The target was a bacterial protein with a 2Fe-2S ferredoxin-type domain, a small fold that typically carries an iron-sulfur cluster. The binding site combined an N-terminal strand region with a neighbouring helix, presenting both acidic and small hydrophobic side chains to a nanobody.

Target sequence: MTMVTFISADGENRLEVDAPAGAVLLEVAQAAGQPLEGTCEGQMACSTCHVIVDAADFDRLPRASEDEEDMLDLAAAATRTSRLACQIILSEQLDALTVRIPGEFNNMQGM

Starting nanobody: QVQLQESGGGLVQAGGSLRLSCTASGRTVSNFNFGWFRQAPGKDREFVAAIRWIDDSTDNAGSVKGRFTISRDNAKNTVYLQMNSLKPEDTAVYYCAALAFDEENPNRGRLYWGQGTQVTVSS

Structure prediction before any mutation:
């Protein structure tokens, strides 16, 4: 089991979820009702599953692929510790993972 | 401990309908979020639909919006997925998921998965 903590964009709400090893973080977030878009066509086709990984946990994850890094460059509010939730699989060695859900999508045209 | 049992899968022709059921046992259902996920052969498991316990609000994946409806019956500890206008692309194993919230700490929950039920849509 991995204890996943979801922190809201403003930092004011947190939800802790025990999830089984082998779960994909995007699935956990969607089951938990987190505001992540779940239909990237399953193929890393968009950056709507963007999360910001806690710095203490970031280096404990397998490194992002070049394709994931390219998609993160398109994400609003991406940071050094940003990942795509569809690419994070909860391993048996991972006891805890804290992520923050970034805010709403920013329209590049200024909505 | 919560256990989830899916039922209602089967073979259906394109354009047809099925209703999947998922029954939770092991504790009272009133503070569960429920969801449906599916996995086609050779593909990653993907989100289909969810219903929240707090307000019964629902969310559907874009690929099934307008065709699939999630609903719940708390008296029976059961969540349903009504699937209409089925397409061959809907062929998959469908999994029920439940997030069971702690009664004393509603900001903490545990995620459970069902064993899956096969849906096959023939052309």
């Amino acid at each position: 089991m991995t204890m996943v903590t979801f922190i809201s964009a403003d930092g004011e709400n947190r939800l802790e979820v025990d999830a089984p090893a082998g779960a994909v973080l995007l699935e956990v977030a969607q089951a938990a009702g987190q505001p992540l878009e779940g239909t990237c066509e399953g193929q890393m086709a968009c950056s709507t599953c963007h999360v910001i990984v806690d710095a203490a946990d970031f280096d404990r994850l397998p490194r992002a692929s070049e394709d994931e890094e390219d998609m993160l460059d398109l994400a609003a509010a991406a940071t050094r510790t940003s990942r795509l939730a569809c690419q994070i699989i909860l391993s048996e060695q991972l006891d805890a993972l804290t992520v923050r859900i970034p805010g709403e999508f920013n329209n590049m045209q200024g909505m | 401990q919560v256990q989830l049992q899916e039922s209602g899968g089967g073979l259906v022709q394109a354009g047809g309908s099925l209703r999947l059921s998922c029954t939770a046992s092991g504790r009272t259902v009133s503070n569960f979020n429920f969801g449906w996920f599916r996995q086609a052969p050779g593909k990653d498991r993907e989100f289909v639909a969810a219903i929240r316990w707090i307000d019964d609000s629902t969310d559907n994946a874009g690929s099934v919006k307008g065709r699939f409806t999630i609903s719940r019956d708390n008296a029976k500890n059961t969540v349903y997925l009504q699937m209409n206008s089925l397409k061959p692309e809907d062929t998959a194993v469908y999994y029920c998921a439940a997030l069971a919230f702690d009664e004393e700490n509603p900001n903490r929950g545990r995620l459970y998965w069902g064993q899956g039920t096969q849906v096959t849509v023939s052309s």

Numbering runs sequentially along each chain and follows no antibody scheme. All structures and binding outcomes described here were computed, not measured.

At the start, the nanobody's CDR3 loop ran alongside the target strand containing Leu15, Glu16, Val17 and Asp18. Its framework residues Phe37, Arg45, Phe47 and Trp113 rested against the target helix at Glu27, Gln30 and Ala31. Each mutant was made from the best design so far, called the parent sequence, and compared with it.

The first mutant carried N33D in CDR1, where Asn33 grazed the target's Ala31, Ala32 and Gly33. The replacement was predicted to be very harmful, and no reliable binding pose emerged. The end of a helix exposes backbone carbonyl oxygens, which may make a poor neighbourhood for a negative charge.

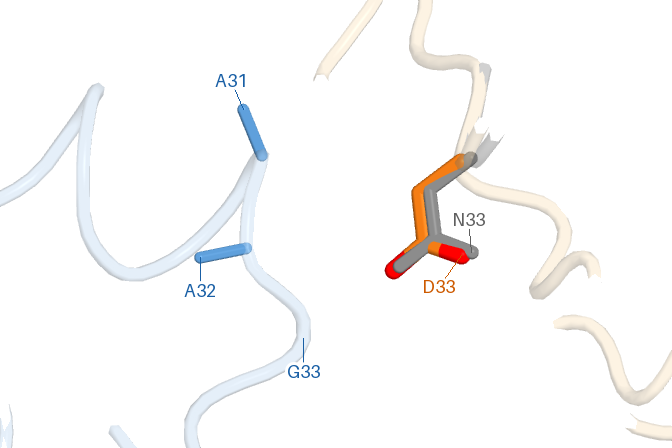
N33D is overlaid on the parent pose near target Ala31, Ala32 and Gly33, with the old side chain gray, the new one orange and target residues blue. Each close-up shows one of several predicted models, with close polar atoms joined by dashes; the text counts only contacts that most of the models share.

N31D made the same chemical change at CDR1's Asn31, which had no steady contact with the target. It was predicted to be neutral, and the parent sequence was kept. The aspartate also stayed clear of the target, which probably explains the tolerance, although the binder's Phe101 lost its packing on target Leu15.

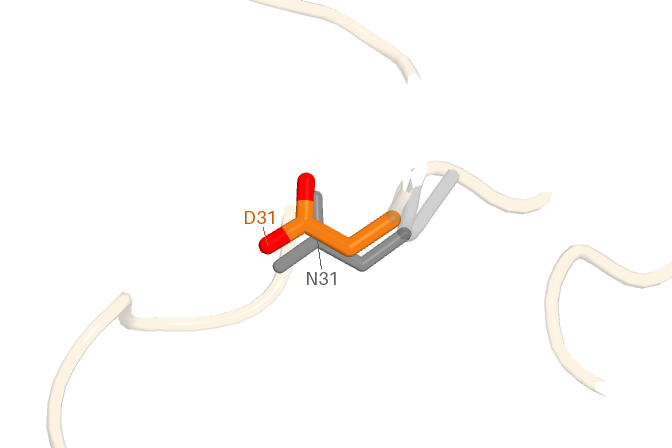
N31D is shown with no target residue close enough to draw.

In CDR3, G109K replaced a glycine whose backbone hydrogen-bonded to the backbone of target Glu16 and Asp18. This mutant was predicted to bind far more weakly and had no dependable pose. Although lysine might seem suited to an acidic strand, close backbone pairing may leave little room for a side chain.

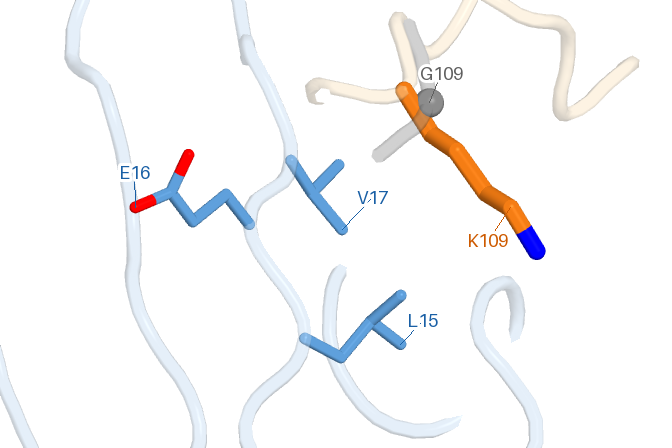
G109K is shown beside target Leu15, Glu16 and Val17.

Next door, R108I removed an arginine that packed on target Glu16 and formed a salt bridge with it. The prediction was strongly deleterious, again without a convincing complex. Isoleucine has neither the reach nor the positive charge to engage a carboxylate, a likely reason for the loss.

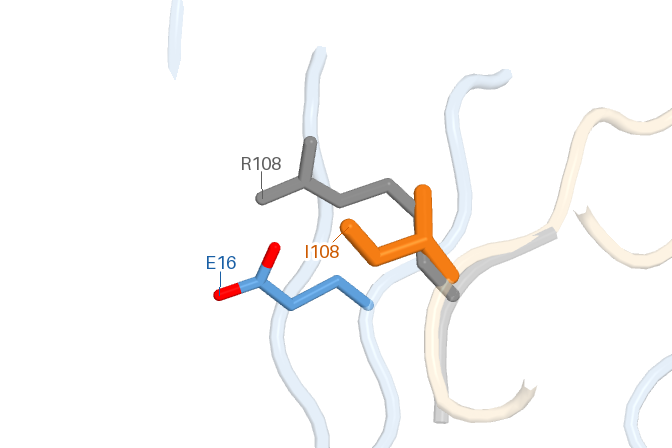
R108I is shown beside target Glu16.

D102Y changed a CDR3 aspartate that had no consistent target contact. The replacement was predicted to be helpful and entered the parent sequence. Tyr102 formed a hydrogen bond to target Asp18. The gain plausibly came from exchanging a negative charge near an acidic surface for a longer side chain able to donate a hydrogen bond.

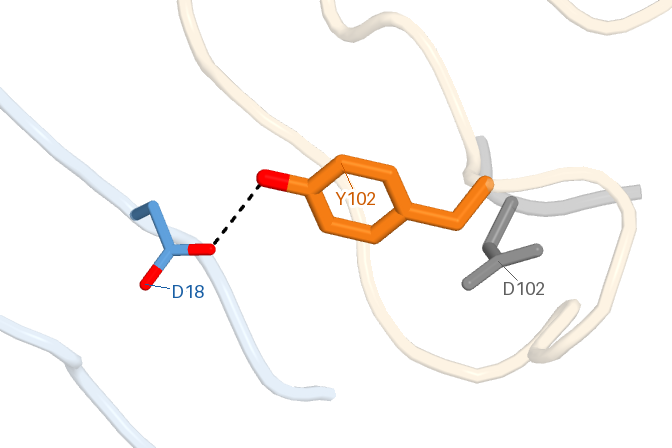
D102Y is shown with target Asp18.

Y102A+R110N altered both that tyrosine and CDR3's Arg110, which packed on target Met1 and Asp18. Much weaker binding was predicted. Ala102 made no steady contact, while Asn110 hydrogen-bonded to Asp18 but no longer packed on Met1. The binder's Arg108 gained a salt bridge with Glu16 but left Met3, and its Leu111 left Ala19. Shorter side chains seemed to cover this end of the strand poorly, though this mutant could not separate the two replacements.

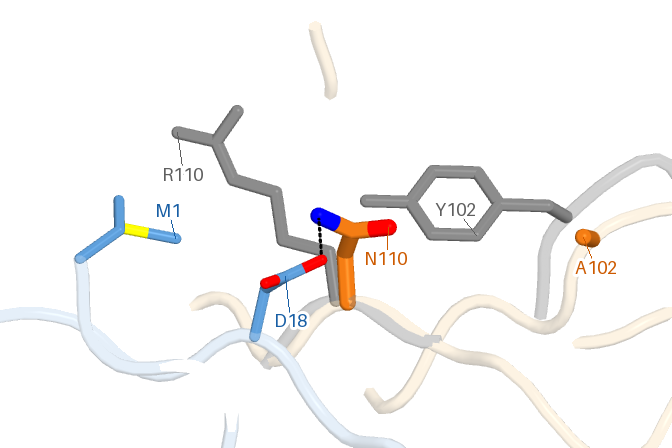
Y102A+R110N is shown with target Met1 and Asp18.

R108S returned to Arg108, which in the current parent sequence packed on target Met3 and Glu16 and formed a salt bridge with Asp18. Serine was predicted to be harmful. The nanobody adopted a different pose, with Ser108 against target Arg14. Together with the isoleucine result, this suggested that a long, positive side chain helped hold the loop in place.

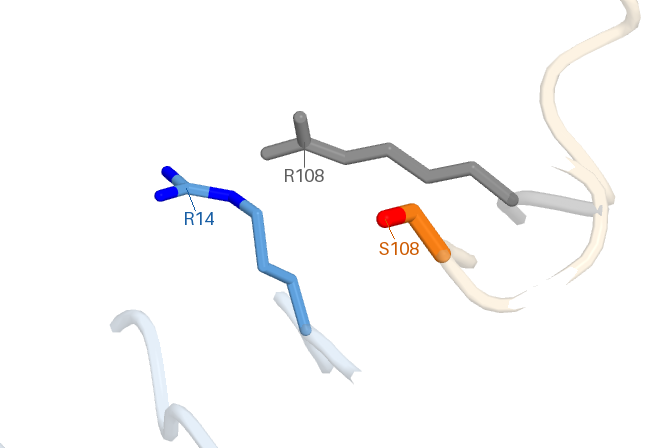
R108S is shown near target Arg14, with the parent binder overlaid on the mutant's pose.

In CDR2, R52Y replaced an arginine that only brushed target Gly33. The mutant was predicted to bind much more weakly, and its placement was uncertain. So light a contact does not explain so large a loss, but a rigid aromatic ring may have fitted badly by the end of the helix.

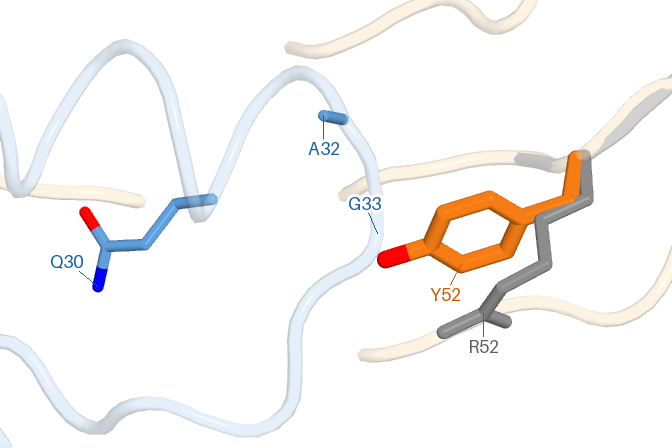
R52Y is overlaid on the parent pose near target Gln30, Ala32 and Gly33.

R110F+L111K changed adjacent CDR3 residues. Arg110 lay on target Met1 and Asp18, while Leu111 paired its backbone with Asp18 and packed on Ala19, Val28 and Ala31. The combination was predicted to be severely deleterious, with no credible pose. Either removing a positive charge beside Asp18 or pushing one into a hydrophobic patch could have been responsible.

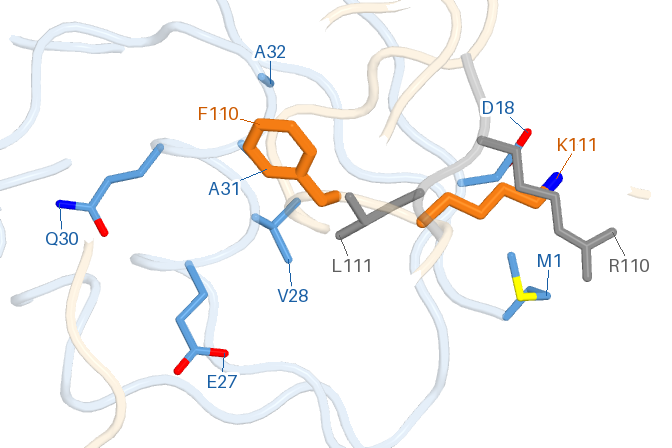
R110F+L111K is overlaid on the parent pose among target Met1, Asp18, Glu27, Val28, Gln30, Ala31 and Ala32.

L99F+G109R enlarged CDR3's Leu99, which packed on target Val17 and Ala32, along with the strand-pairing Gly109. Binding was predicted to weaken, and the pose changed. Phe99 now touched target Leu15, Met108 and Met111. Arg109 paired with the backbone of target Arg14 and Glu16, packed on Leu15, and hydrogen-bonded to the backbone of target Asn107 and Met111. The loop had apparently slid along the strand, perhaps to accommodate the extra bulk, and its new contacts did not compensate.

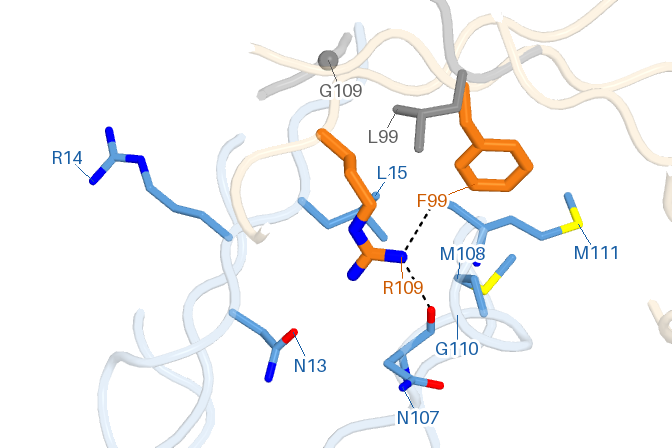
L99F+G109R is shown near target Arg14, Leu15, Asn107, Met108 and Met111, with the parent binder overlaid on the mutant's pose.

G109L placed an uncharged side chain on the glycine that paired with target Glu16 and Asp18. It was predicted to be highly harmful, leaving no well-defined complex. Since lysine, arginine and leucine had all appeared in weaker mutants, the problem was probably size or backbone geometry more than charge.

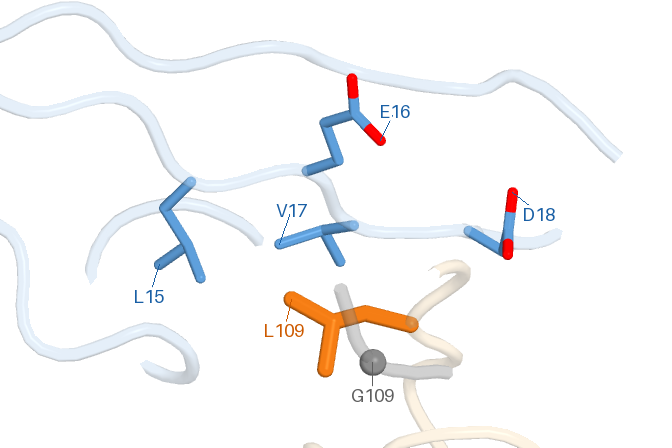
G109L is overlaid on the parent pose beside target Leu15, Glu16, Val17 and Asp18.

R110N was then made alone, removing the arginine on target Met1 and Asp18 while retaining Tyr102. This mutant was predicted to bind far more weakly. Asn110 made only glancing contact with those target residues, suggesting that arginine's length and charge mattered. This replacement was thus enough to cause a large loss without Y102A.

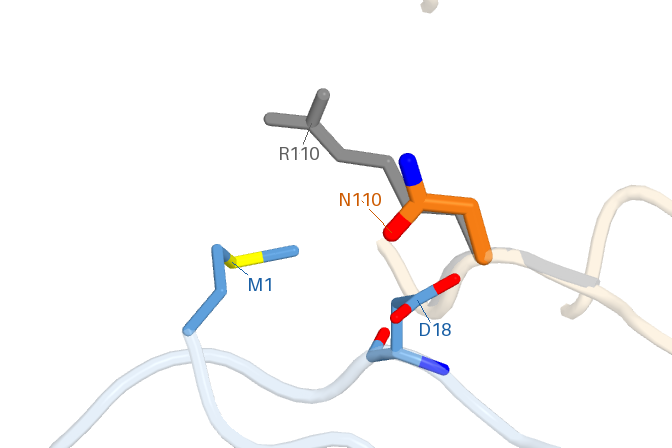
R110N is shown with target Met1 and Asp18.

A50L lengthened a CDR2 alanine that had no steady contact with the target. The change was predicted to be beneficial and was carried forward. Leu50 packed on target Ala31, and the binder's Arg52 gained a hydrogen bond to the backbone of Gly33. Leucine probably filled a gap against the helix, where the target's small alanine left room for a larger hydrophobic partner.

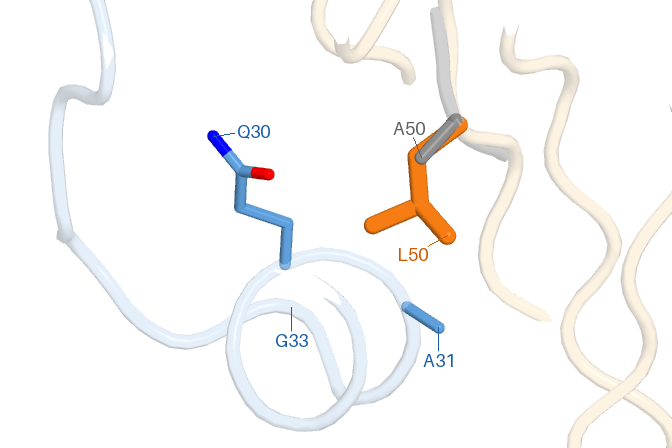
A50L is shown with target Gln30, Ala31 and Gly33.

N107Y changed the binder's Asn107, a CDR3 residue paired through its backbone with target Glu16. The replacement was predicted to be harmless but no improvement, so it was not retained. Tyr107 kept the backbone bond and added packing on target Gln109. A contact made by the main chain can survive a change of side chain if there is room, as there seemed to be here.

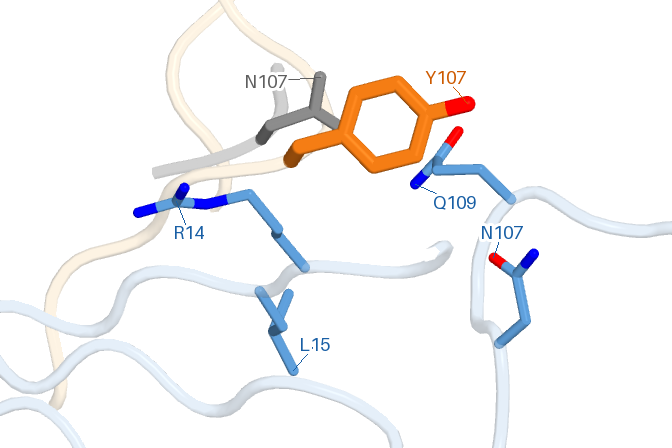
N107Y is shown with the target's Arg14, Leu15, Asn107 and Gln109.

L50A+F101K removed the leucine on target Ala31 and replaced CDR3's Phe101, which packed on target Leu15. The pair was predicted to be very deleterious. Neither new residue held a steady contact, and the binder's Arg52 lost its bond to Gly33. Reversing the helpful A50L presumably contributed, and lysine is a poor partner for a leucine, but the cost of F101K alone remained unknown.

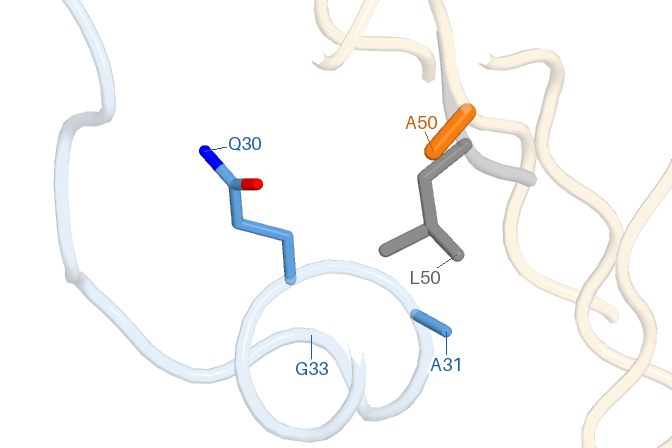
L50A is shown with target Gln30, Ala31 and Gly33.

L99I+N107F modified the binder's Leu99, lying on target Val17 and Ala32, and its Asn107, paired with target Glu16. This mutant was predicted to bind more tightly and became the parent sequence. Ile99 kept both contacts and also reached Ala31, while Phe107 preserved the backbone bond. Isoleucine's different branching may have fitted the helix better, but neither replacement was tested alone, so the gain belongs to the pair.

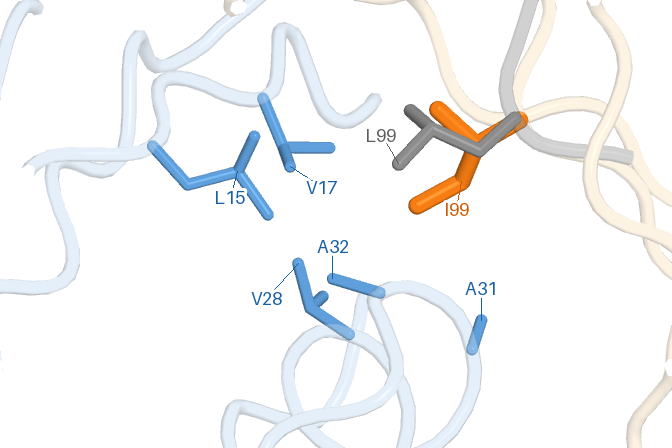
L99I is shown among target Leu15, Val17, Val28, Ala31 and Ala32.

R52D reversed the charge of the CDR2 arginine that now hydrogen-bonded to the backbone of target Gly33. Its predicted effect was neutral, and the parent sequence stood. Asp52 made no steady contact, but the binder's Asn33 gained a hydrogen bond to the backbone of Ala31, possibly compensating. Arginine therefore seemed dispensable, consistent with the earlier tyrosine having been a problem of shape.

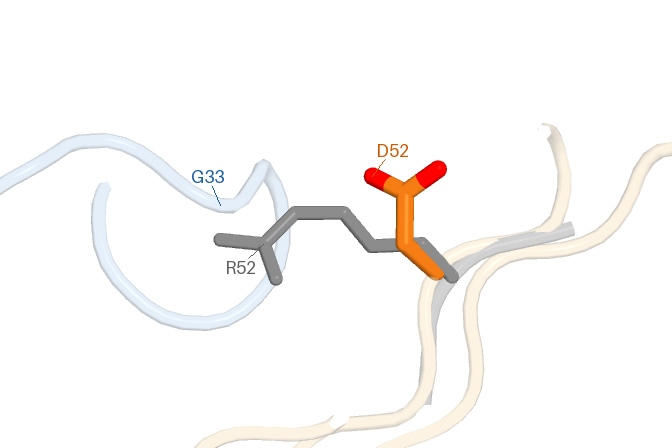
R52D is shown near target Gly33.

The best design combined A50L, L99I, D102Y and N107F. It was predicted to bind far more tightly than the starting nanobody, with a confidently modelled interface.

Final nanobody: QVQLQESGGGLVQAGGSLRLSCTASGRTVSNFNFGWFRQAPGKDREFVALIRWIDDSTDNAGSVKGRFTISRDNAKNTVYLQMNSLKPEDTAVYYCAAIAFYEENPFRGRLYWGQGTQVTVSS

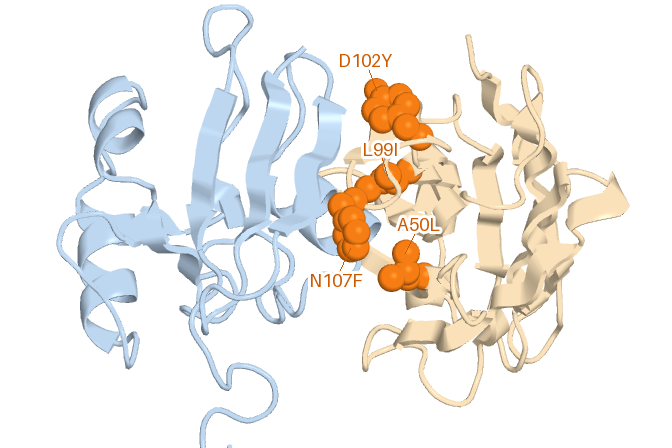
The final complex is shown with the target pale blue, the binder pale orange and the side chains that differ from the start as orange spheres.

For this target, the predictions favored a CDR3 that paired its backbone with Glu16 and Asp18 through binder positions 107, 109 and 111. Glycine was preferred at 109, whereas 107 accepted aromatic rings. Around the strand's acidic residues, they favored long, positive arginines at binder positions 108 and 110 and a hydrogen-bonding tyrosine at 102.

The target's hydrophobic surface, from Leu15 and Val17 across to Val28, Ala31 and Ala32, was best matched by the binder's Leu50, Ile99, Phe101 and Leu111. Framework residues Phe37, Phe47 and Trp113 covered the helix, and Arg45 and Lys43 formed salt bridges with target Glu27 and Glu41, though none of these framework positions was varied. The predictions argued against bulk at binder position 109, shorter uncharged residues at 108 or 110, aspartate at 33 and tyrosine at 52. Lysine at 101 or 111 also looked unpromising, although each was tried only alongside another replacement.